# Nanobody substitutions against a bacterial DUF86 domain-containing protein

Target, a bacterial DUF86 domain-containing protein: MGFVCGCASVCCGRLCVSSRDWIHWVRDILEAIGDIQEYTQGLDPDTFASNKRTLHAVVYCLIVIGEAERHIPEDVKARHPDAPWHSMRGMRNFLVHEYPWVSPSVIWETATKNLPPLVEPLQRMIEAEA

Starting nanobody, numbered sequentially rather than by an antibody scheme: QVQLVESGGGPVEAGGSLRLSCAASGRISKNYDIAWFRQAPGKEREFLSVLFALLNTTSIADSVKGRFTMSRDPAKITVYLQMNGLKPEDTAVYYCAAIIFSDDDDVTNAKAYNDWGQGTQVTVSS

Folding the sequences together gives this model.
Amino acid sequence: MGFVCGCASVCCGRLCVSSRDWIHWVRDILEAIGDIQEYTQGLDPDTFASNKRTLHAVVYCLIVIGEAERHIPEDVKARHPDAPWHSMRGMRNFLVHEYPWVSPSVIWETATKNLPPLVEPLQRMIEAEA
Amino acid sequence: QVQLVESGGGPVEAGGSLRLSCAASGRISKNYDIAWFRQAPGKEREFLSVLFALLNTTSIADSVKGRFTMSRDPAKITVYLQMNGLKPEDTAVYYCAAIIFSDDDDVTNAKAYNDWGQGTQVTVSS
Repeated sequence: MGFVCGCASVCCGRLCVSSRDWIHWVRDILEAIGDIQEYTQGLDPDTFASNKRTLHAVVYCLIVIGEAERHIPEDVKARHPDAPWHSMRGMRNFLVHEYPWVSPSVIWETATKNLPPLVEPLQRMIEAEA
Repeated sequence: QVQLVESGGGPVEAGGSLRLSCAASGRISKNYDIAWFRQAPGKEREFLSVLFALLNTTSIADSVKGRFTMSRDPAKITVYLQMNGLKPEDTAVYYCAAIIFSDDDDVTNAKAYNDWGQGTQVTVSS
């Protein structure tokens, strides 16, 4: 069974009842990372820093990642230590409180260097639990 | 399953400086948020600073702001605590601690941290 939905494909509102409800939160994290990659495509640190619209969009995605993490059960996270769970939530909490003072270079590094390596472990997590 | 080893402690005269190191090892050690705490004799562990893995940023306690700074080796999973202007009241055992998941959002709470080093003694004289 590729996806654990009895009526369709993925569980993200595709009318399935599953003890795997948390999987859609992991997919939300992956989608946010993908959106960030799209938003930063073709940019460099200087053009990113001067593009306020793109900067705000990336920050929103970073906050989405941390908010999604909050909904994943602790026992699930304990089985998958390949992802920096606490740091995802910490990132959201930090940005919500400190955003006006966070330099664009910090956001750029997070978006382009620290997040992409999370894609493979999170995909494996879905495949292992699906 | 992160292993943490502190080093760099020792005796130092008041006004001096020390740089502590925390080497984190283990399969997934780069995913951990890492913090420095200290414990003076007869006191509870005091939060000093934390480095967030994803944002690669630090938060530092007001009591040591301006004197202590935290950093990380970009090529290794080693974090540092640079301590300047040391005072006799800085005498303590210094610990690094690590966390990857917790239901406690308060990073200053020692109970939130799952893994601890054995500590390194800092003694500030005169």

All structures and effects of sequence changes described here are computed, not measured.

## 1. Ser102 to Thr

With Ser102 to Thr in CDR3, predicted affinity is similar to that of the starting design, which remains the incumbent. Both residues hydrogen-bond to target Arg89 through their backbone, so the extra methyl group probably has little to contribute.

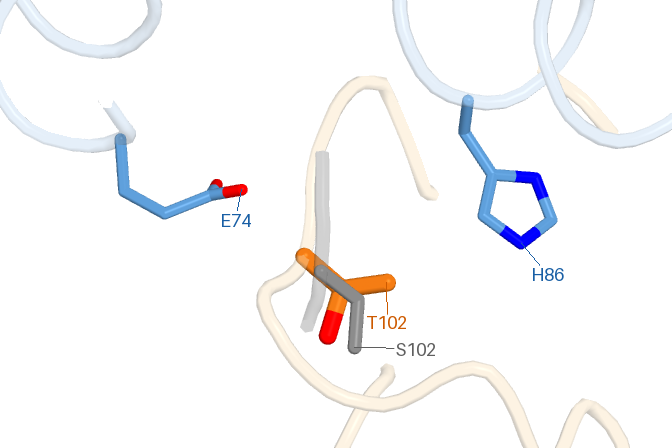
Ser102 to Thr near target Glu74 and His86, with the old side chain gray, the new one orange and target residues blue. Here and below, any dashes link polar atoms that lie close in one sampled model; the discussion ignores those that don't recur across predictions.

## 2. Ser29 to Ala

For Ser29 to Ala in CDR1, the predicted change in binding is an increase, making this design the incumbent. Neither residue touches the target consistently, so the contacts do not explain the gain.

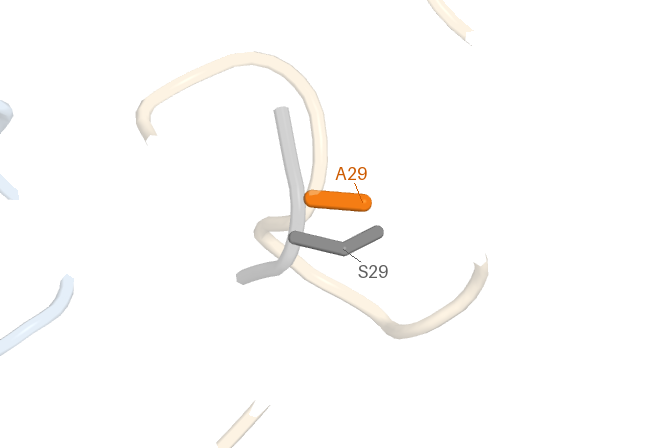
Ser29 to Ala, with no target residue close enough to draw.

## 3. Asn31 to Ala

If Asn31 in CDR1 becomes Ala, the complex is expected to form far less readily. The incumbent's Asn31 hydrogen-bonds to the backbone of target Asp82 and rests against Pro84, whereas the variant cannot be placed reliably. Alanine has no amide to offer that loop, which may cost the binder an anchor.

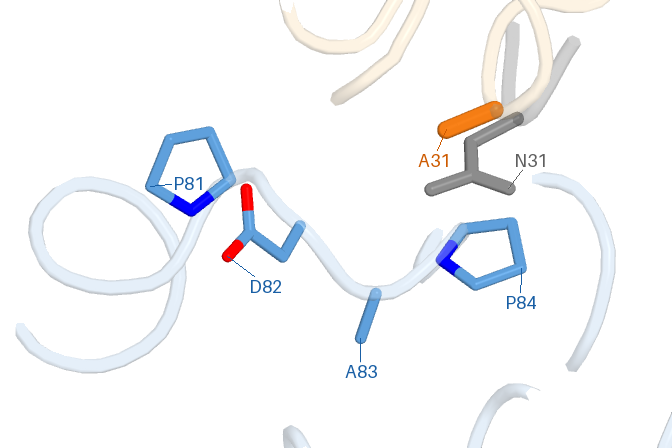
Asn31 to Ala beside target Pro81, Asp82, Ala83 and Pro84.

## 4. Leu54 to Asn

Leu54 to Asn in CDR2 renders the binder far weaker in the prediction. Leu54 nestles among target Pro84, Ser87, Met88, Met91, Asn114, Leu115 and Leu118, while its backbone hydrogen-bonds to Ser87, Thr110 and Asn114. No dependable binding mode emerges with asparagine, whose polar amide is probably a poor match for this largely hydrophobic pocket.

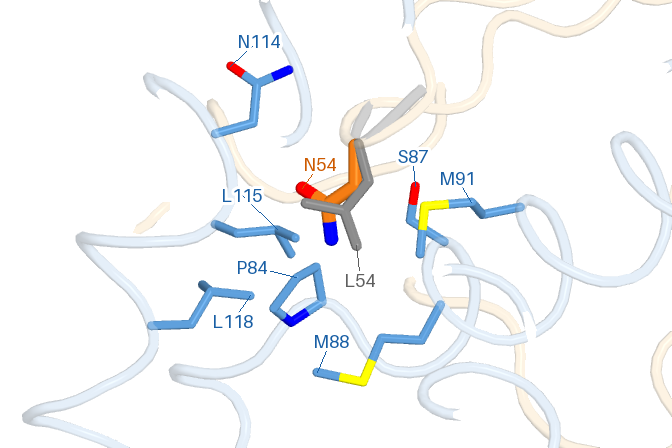
Leu54 to Asn, laid onto the earlier pose, among target Pro84, Ser87, Met88, Met91, Asn114 and Leu115.

## 5. Ala53 to Pro

With Ala53 to Pro in CDR2, the modelled binder appears to hold the target much less tightly. Alanine's backbone hydrogen bond to target Ser87 gives way to simple packing, plausibly because proline has no backbone NH to donate. Binder residues Ile100 and Phe101 also lose their contacts with target Trp85.

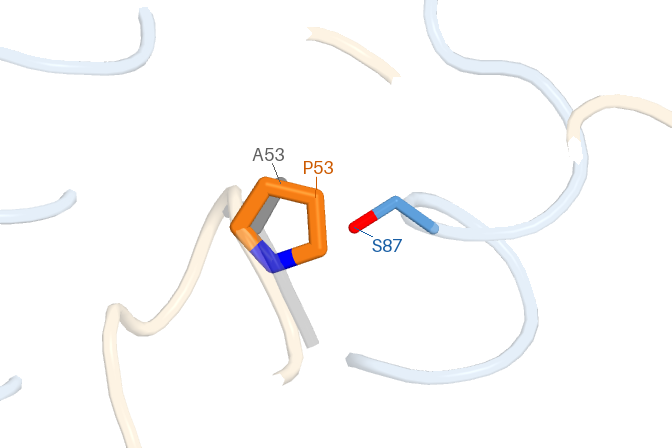
Ala53 to Pro next to target Ser87.

## 6. Leu54 to Trp

The Leu54 to Trp variant has far lower predicted affinity than the incumbent. Where leucine fits against target Met88, Met91 and Leu115, tryptophan yields no trustworthy arrangement of the complex. Hydrophobicity alone seems insufficient, and the indole is probably too large.

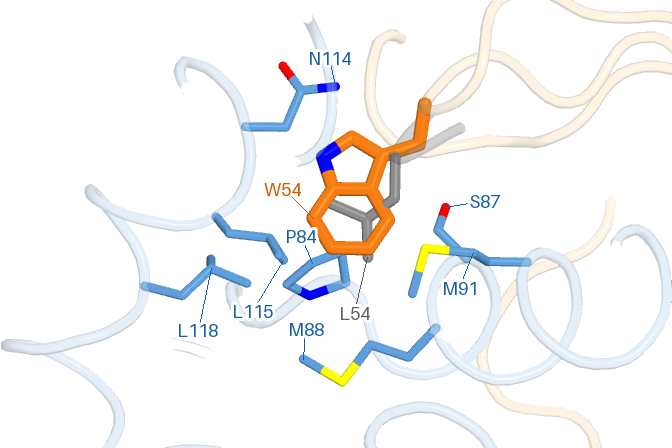
Leu54 to Trp at the pocket of target Pro84, Ser87, Met88, Met91, Asn114, Leu115 and Leu118.

## 7. Ile100 to Leu

Computed binding increases with Ile100 to Leu in CDR3, and this design takes over as incumbent. Leucine keeps the packing against target Pro81 and the backbone-to-backbone bond with His86, but gives up Ala83, Pro84 and the bond with Trp85.

Meanwhile, binder Asn31 gains a hydrogen bond to the Pro81 backbone, and binder Phe101 trades target Trp85 for Glu74. Moving the side chain's branch point outward may let these neighbors settle better.

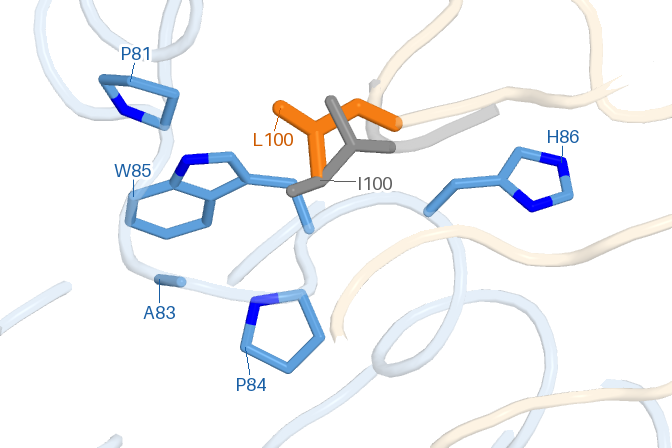
Ile100 to Leu beside target Pro81, Ala83, Pro84, Trp85 and His86.

## 8. Leu54 to Phe

If Leu54 becomes Phe, the complex is predicted to form much less readily. The ring occupies the pocket and reaches target Leu118, but loses Met88 and the backbone hydrogen bond to Thr110. Binder Ala53 also loses its bond to target Ser87. Taken with asparagine and tryptophan, this suggests that the pocket needs both leucine's nonpolar character and its shape.

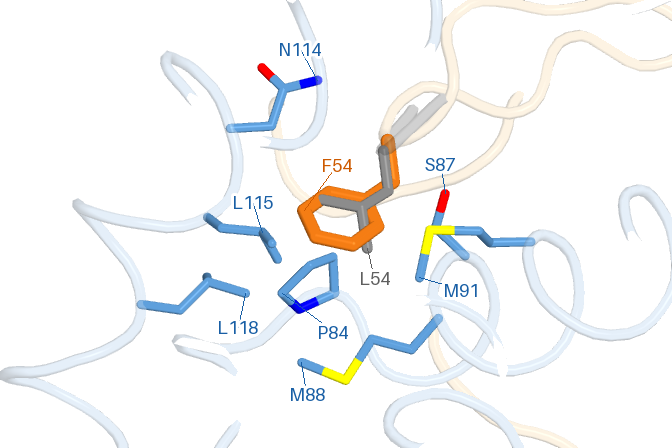
Leu54 to Phe among target Pro84, Ser87, Met88, Met91, Asn114, Leu115 and Leu118.

## 9. Leu100 to Glu

Leu100 to Glu leaves the binder with far weaker predicted binding. Glutamate only grazes target His86, losing leucine's backbone bond to it and the packing against Pro81. Binder Asp33 also lets go of His86, and Asn31 of target Ala83. A carboxylate likely suits this spot poorly, unsettling CDR1 as well.

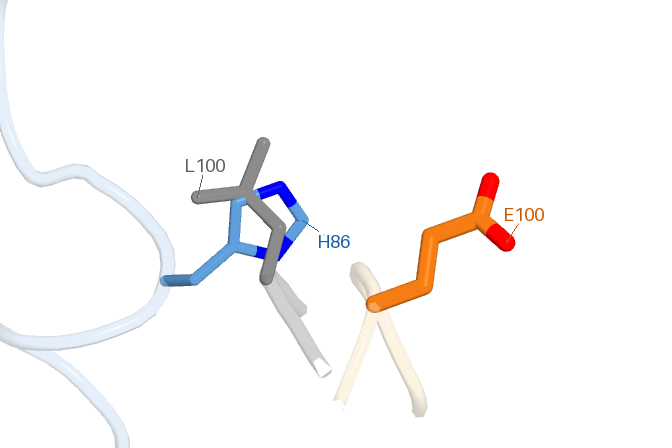
Leu100 to Glu near target His86, with the old binder laid onto the new pose.

## 10. Asp33 to Leu

With Asp33 to Leu in CDR1, the binder is modelled as binding far less tightly. Aspartate hydrogen-bonds to target His86 and Ser87, including the Ser87 backbone. Leucine's side chain can accept none of these bonds, which probably explains why no convincing complex emerges.

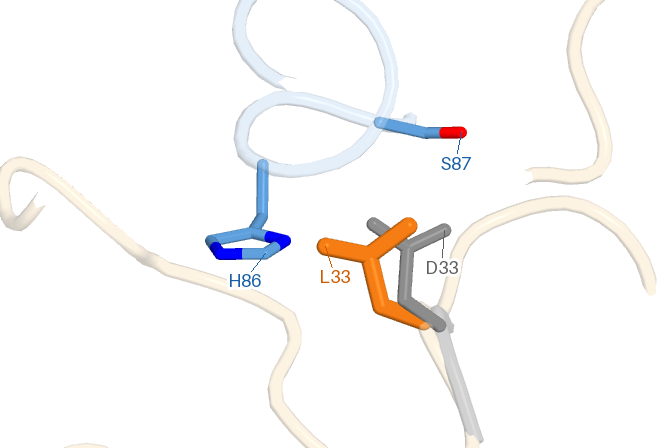
Asp33 to Leu, laid onto the earlier pose, facing target His86 and Ser87.

## 11. Leu100 to Tyr

For Leu100 to Tyr, predicted affinity is lower than the incumbent's. Tyrosine merely brushes target Trp85 and His86, without leucine's Pro81 packing or backbone bond. Binder Asn31 loses its hold on target Pro81 and Ala83, and a new hydrogen bond from binder Asn56 to target Glu109 apparently fails to compensate. The ring may be too bulky to sit where leucine does.

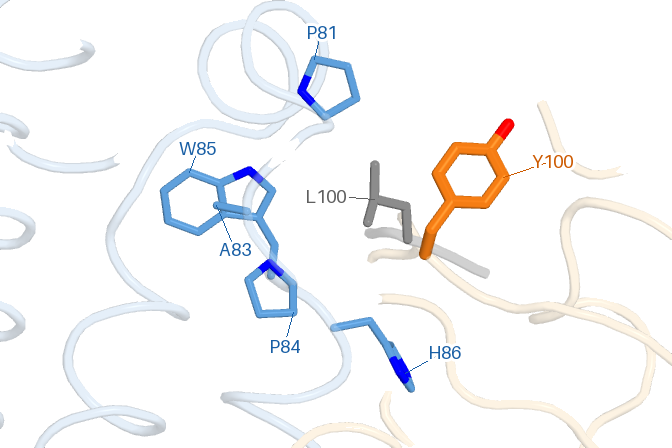
Leu100 to Tyr near target Pro81, Ala83, Pro84, Trp85 and His86.

## 12. Leu55 to Asn and Thr57 to Pro

Combining Leu55 to Asn with Thr57 to Pro in CDR2 brings a large decrease in predicted binding. Leu55 covers target Met91, Phe94, Leu95, Val106 and Thr110, and Thr57 lies against Phe94 and Val106. The variant's placement is too uncertain to assign contacts. Asparagine could spoil the hydrophobic packing and proline could distort the loop, but their effects cannot be separated.

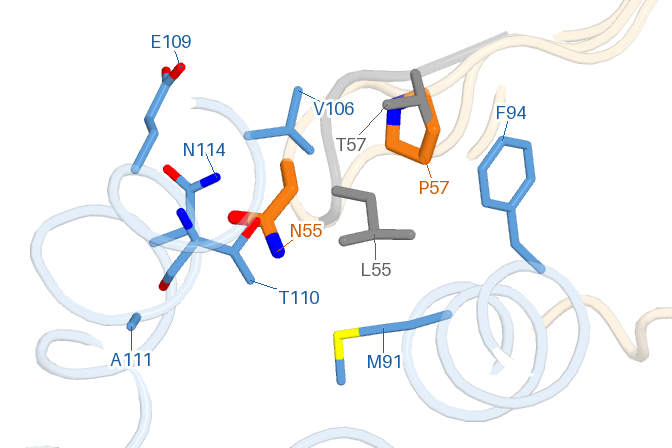
Leu55 to Asn and Thr57 to Pro, laid onto the earlier pose, near target Met91, Phe94, Val106 and Thr110.

## 13. Ile28 to Asn and Thr57 to Val

With Ile28 to Asn in CDR1 and Thr57 to Val in CDR2, the complex is expected to form more readily, and both substitutions enter the incumbent. Asn28 lies against target Pro81 and Asp82, as isoleucine does. Val57 keeps threonine's contact with target Phe94 but not Val106, and binder Arg27 loses its salt bridge to target Asp82.

A polar residue beside Asp82 and a nonpolar one against Phe94 both make chemical sense. Still, the contacts show no clear source of the gain, and neither substitution can be credited alone.

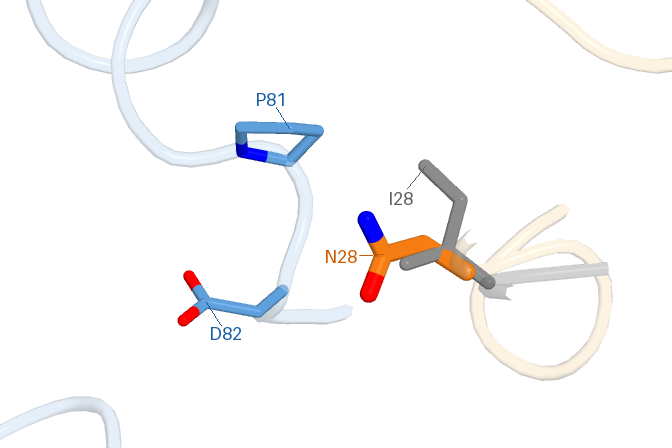
Ile28 to Asn beside target Pro81 and Asp82.

## 14. Val57 to Ile and Ile99 to Arg

Val57 to Ile in CDR2, together with Ile99 to Arg in CDR3, makes the binder much weaker in the model. Ile57 adds target Val102 and Val106 to the Phe94 contact, and Arg99 rests on target His86 as isoleucine does. However, binder Asp33 loses His86, and Asn28 loses target Pro81. Arginine might disturb the bonding around His86, though either substitution could be responsible.

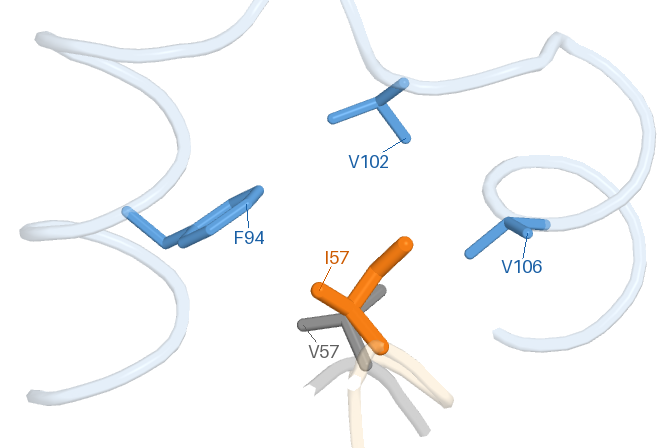
Val57 to Ile near target Phe94, Val102 and Val106.

## 15. Leu100 to Tyr on the Asn28/Val57 background

With Leu100 to Tyr on this incumbent, predicted binding is far less tight. Here tyrosine makes backbone-to-backbone bonds with target Trp85 and His86, and binder Arg27 regains its salt bridge to target Asp82. Yet both position 100 and binder Asn28 lose target Pro81, while Asn31 loses Ala83. As in design 11, the ring seems to loosen the fit along this loop, which backbone bonds alone do not rescue.

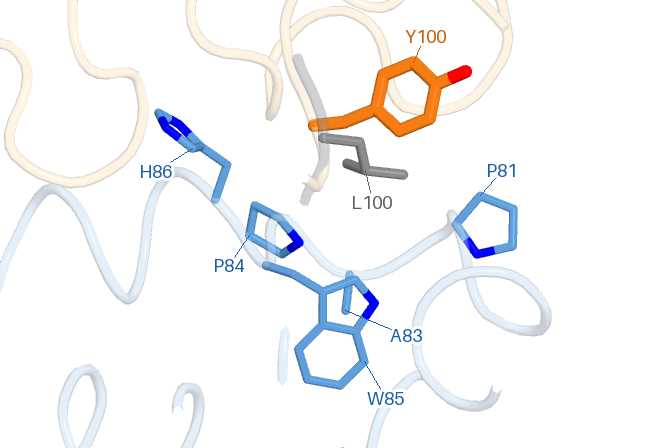
Leu100 to Tyr on the Asn28/Val57 background, near target Pro81, Ala83, Pro84, Trp85 and His86.

## What this target wants from a binder

The best design overall is design 13, carrying Ile28 to Asn, Ser29 to Ala, Thr57 to Val and Ile100 to Leu. It is predicted to bind far better than the starting nanobody, with a confidently modelled interface.

Final sequence: QVQLVESGGGPVEAGGSLRLSCAASGRNAKNYDIAWFRQAPGKEREFLSVLFALLNVTSIADSVKGRFTMSRDPAKITVYLQMNGLKPEDTAVYYCAAILFSDDDDVTNAKAYNDWGQGTQVTVSS

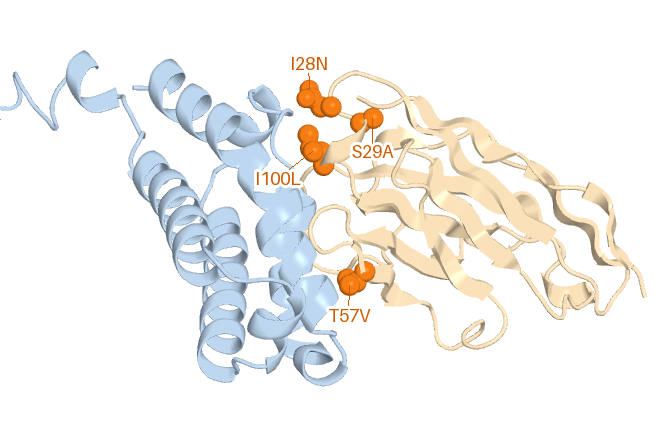
The final complex, with the target pale blue, the binder pale orange and the side chains that differ from the start as orange spheres.

The predictions favor leucine at binder position 54, in the pocket lined by target Met88, Met91 and Leu115. They also favor leucine at 100, against target Pro81. On the polar side, they favor Asn31 bonding to the backbone of target Pro81 and Asp82, and Asp33 bonding to His86 and Ser87. Ala53 supplies a backbone bond to Ser87.

Binder Phe52, Leu55 and Val57 cover the hydrophobic patch around target Phe94, and binder Asp105 forms salt bridges with target Arg70 and Arg89, although none of these is tested alone. Ala29 and the Asn28/Val57 pair are favored for less clear reasons, while position 102 accepts serine or threonine.

The predictions argue against asparagine or aromatic rings at 54, glutamate or tyrosine at 100, proline at 53, and removing the polar groups at 31 and 33. They also disfavor the Asn55/Pro57 and Ile57/Arg99 pairs.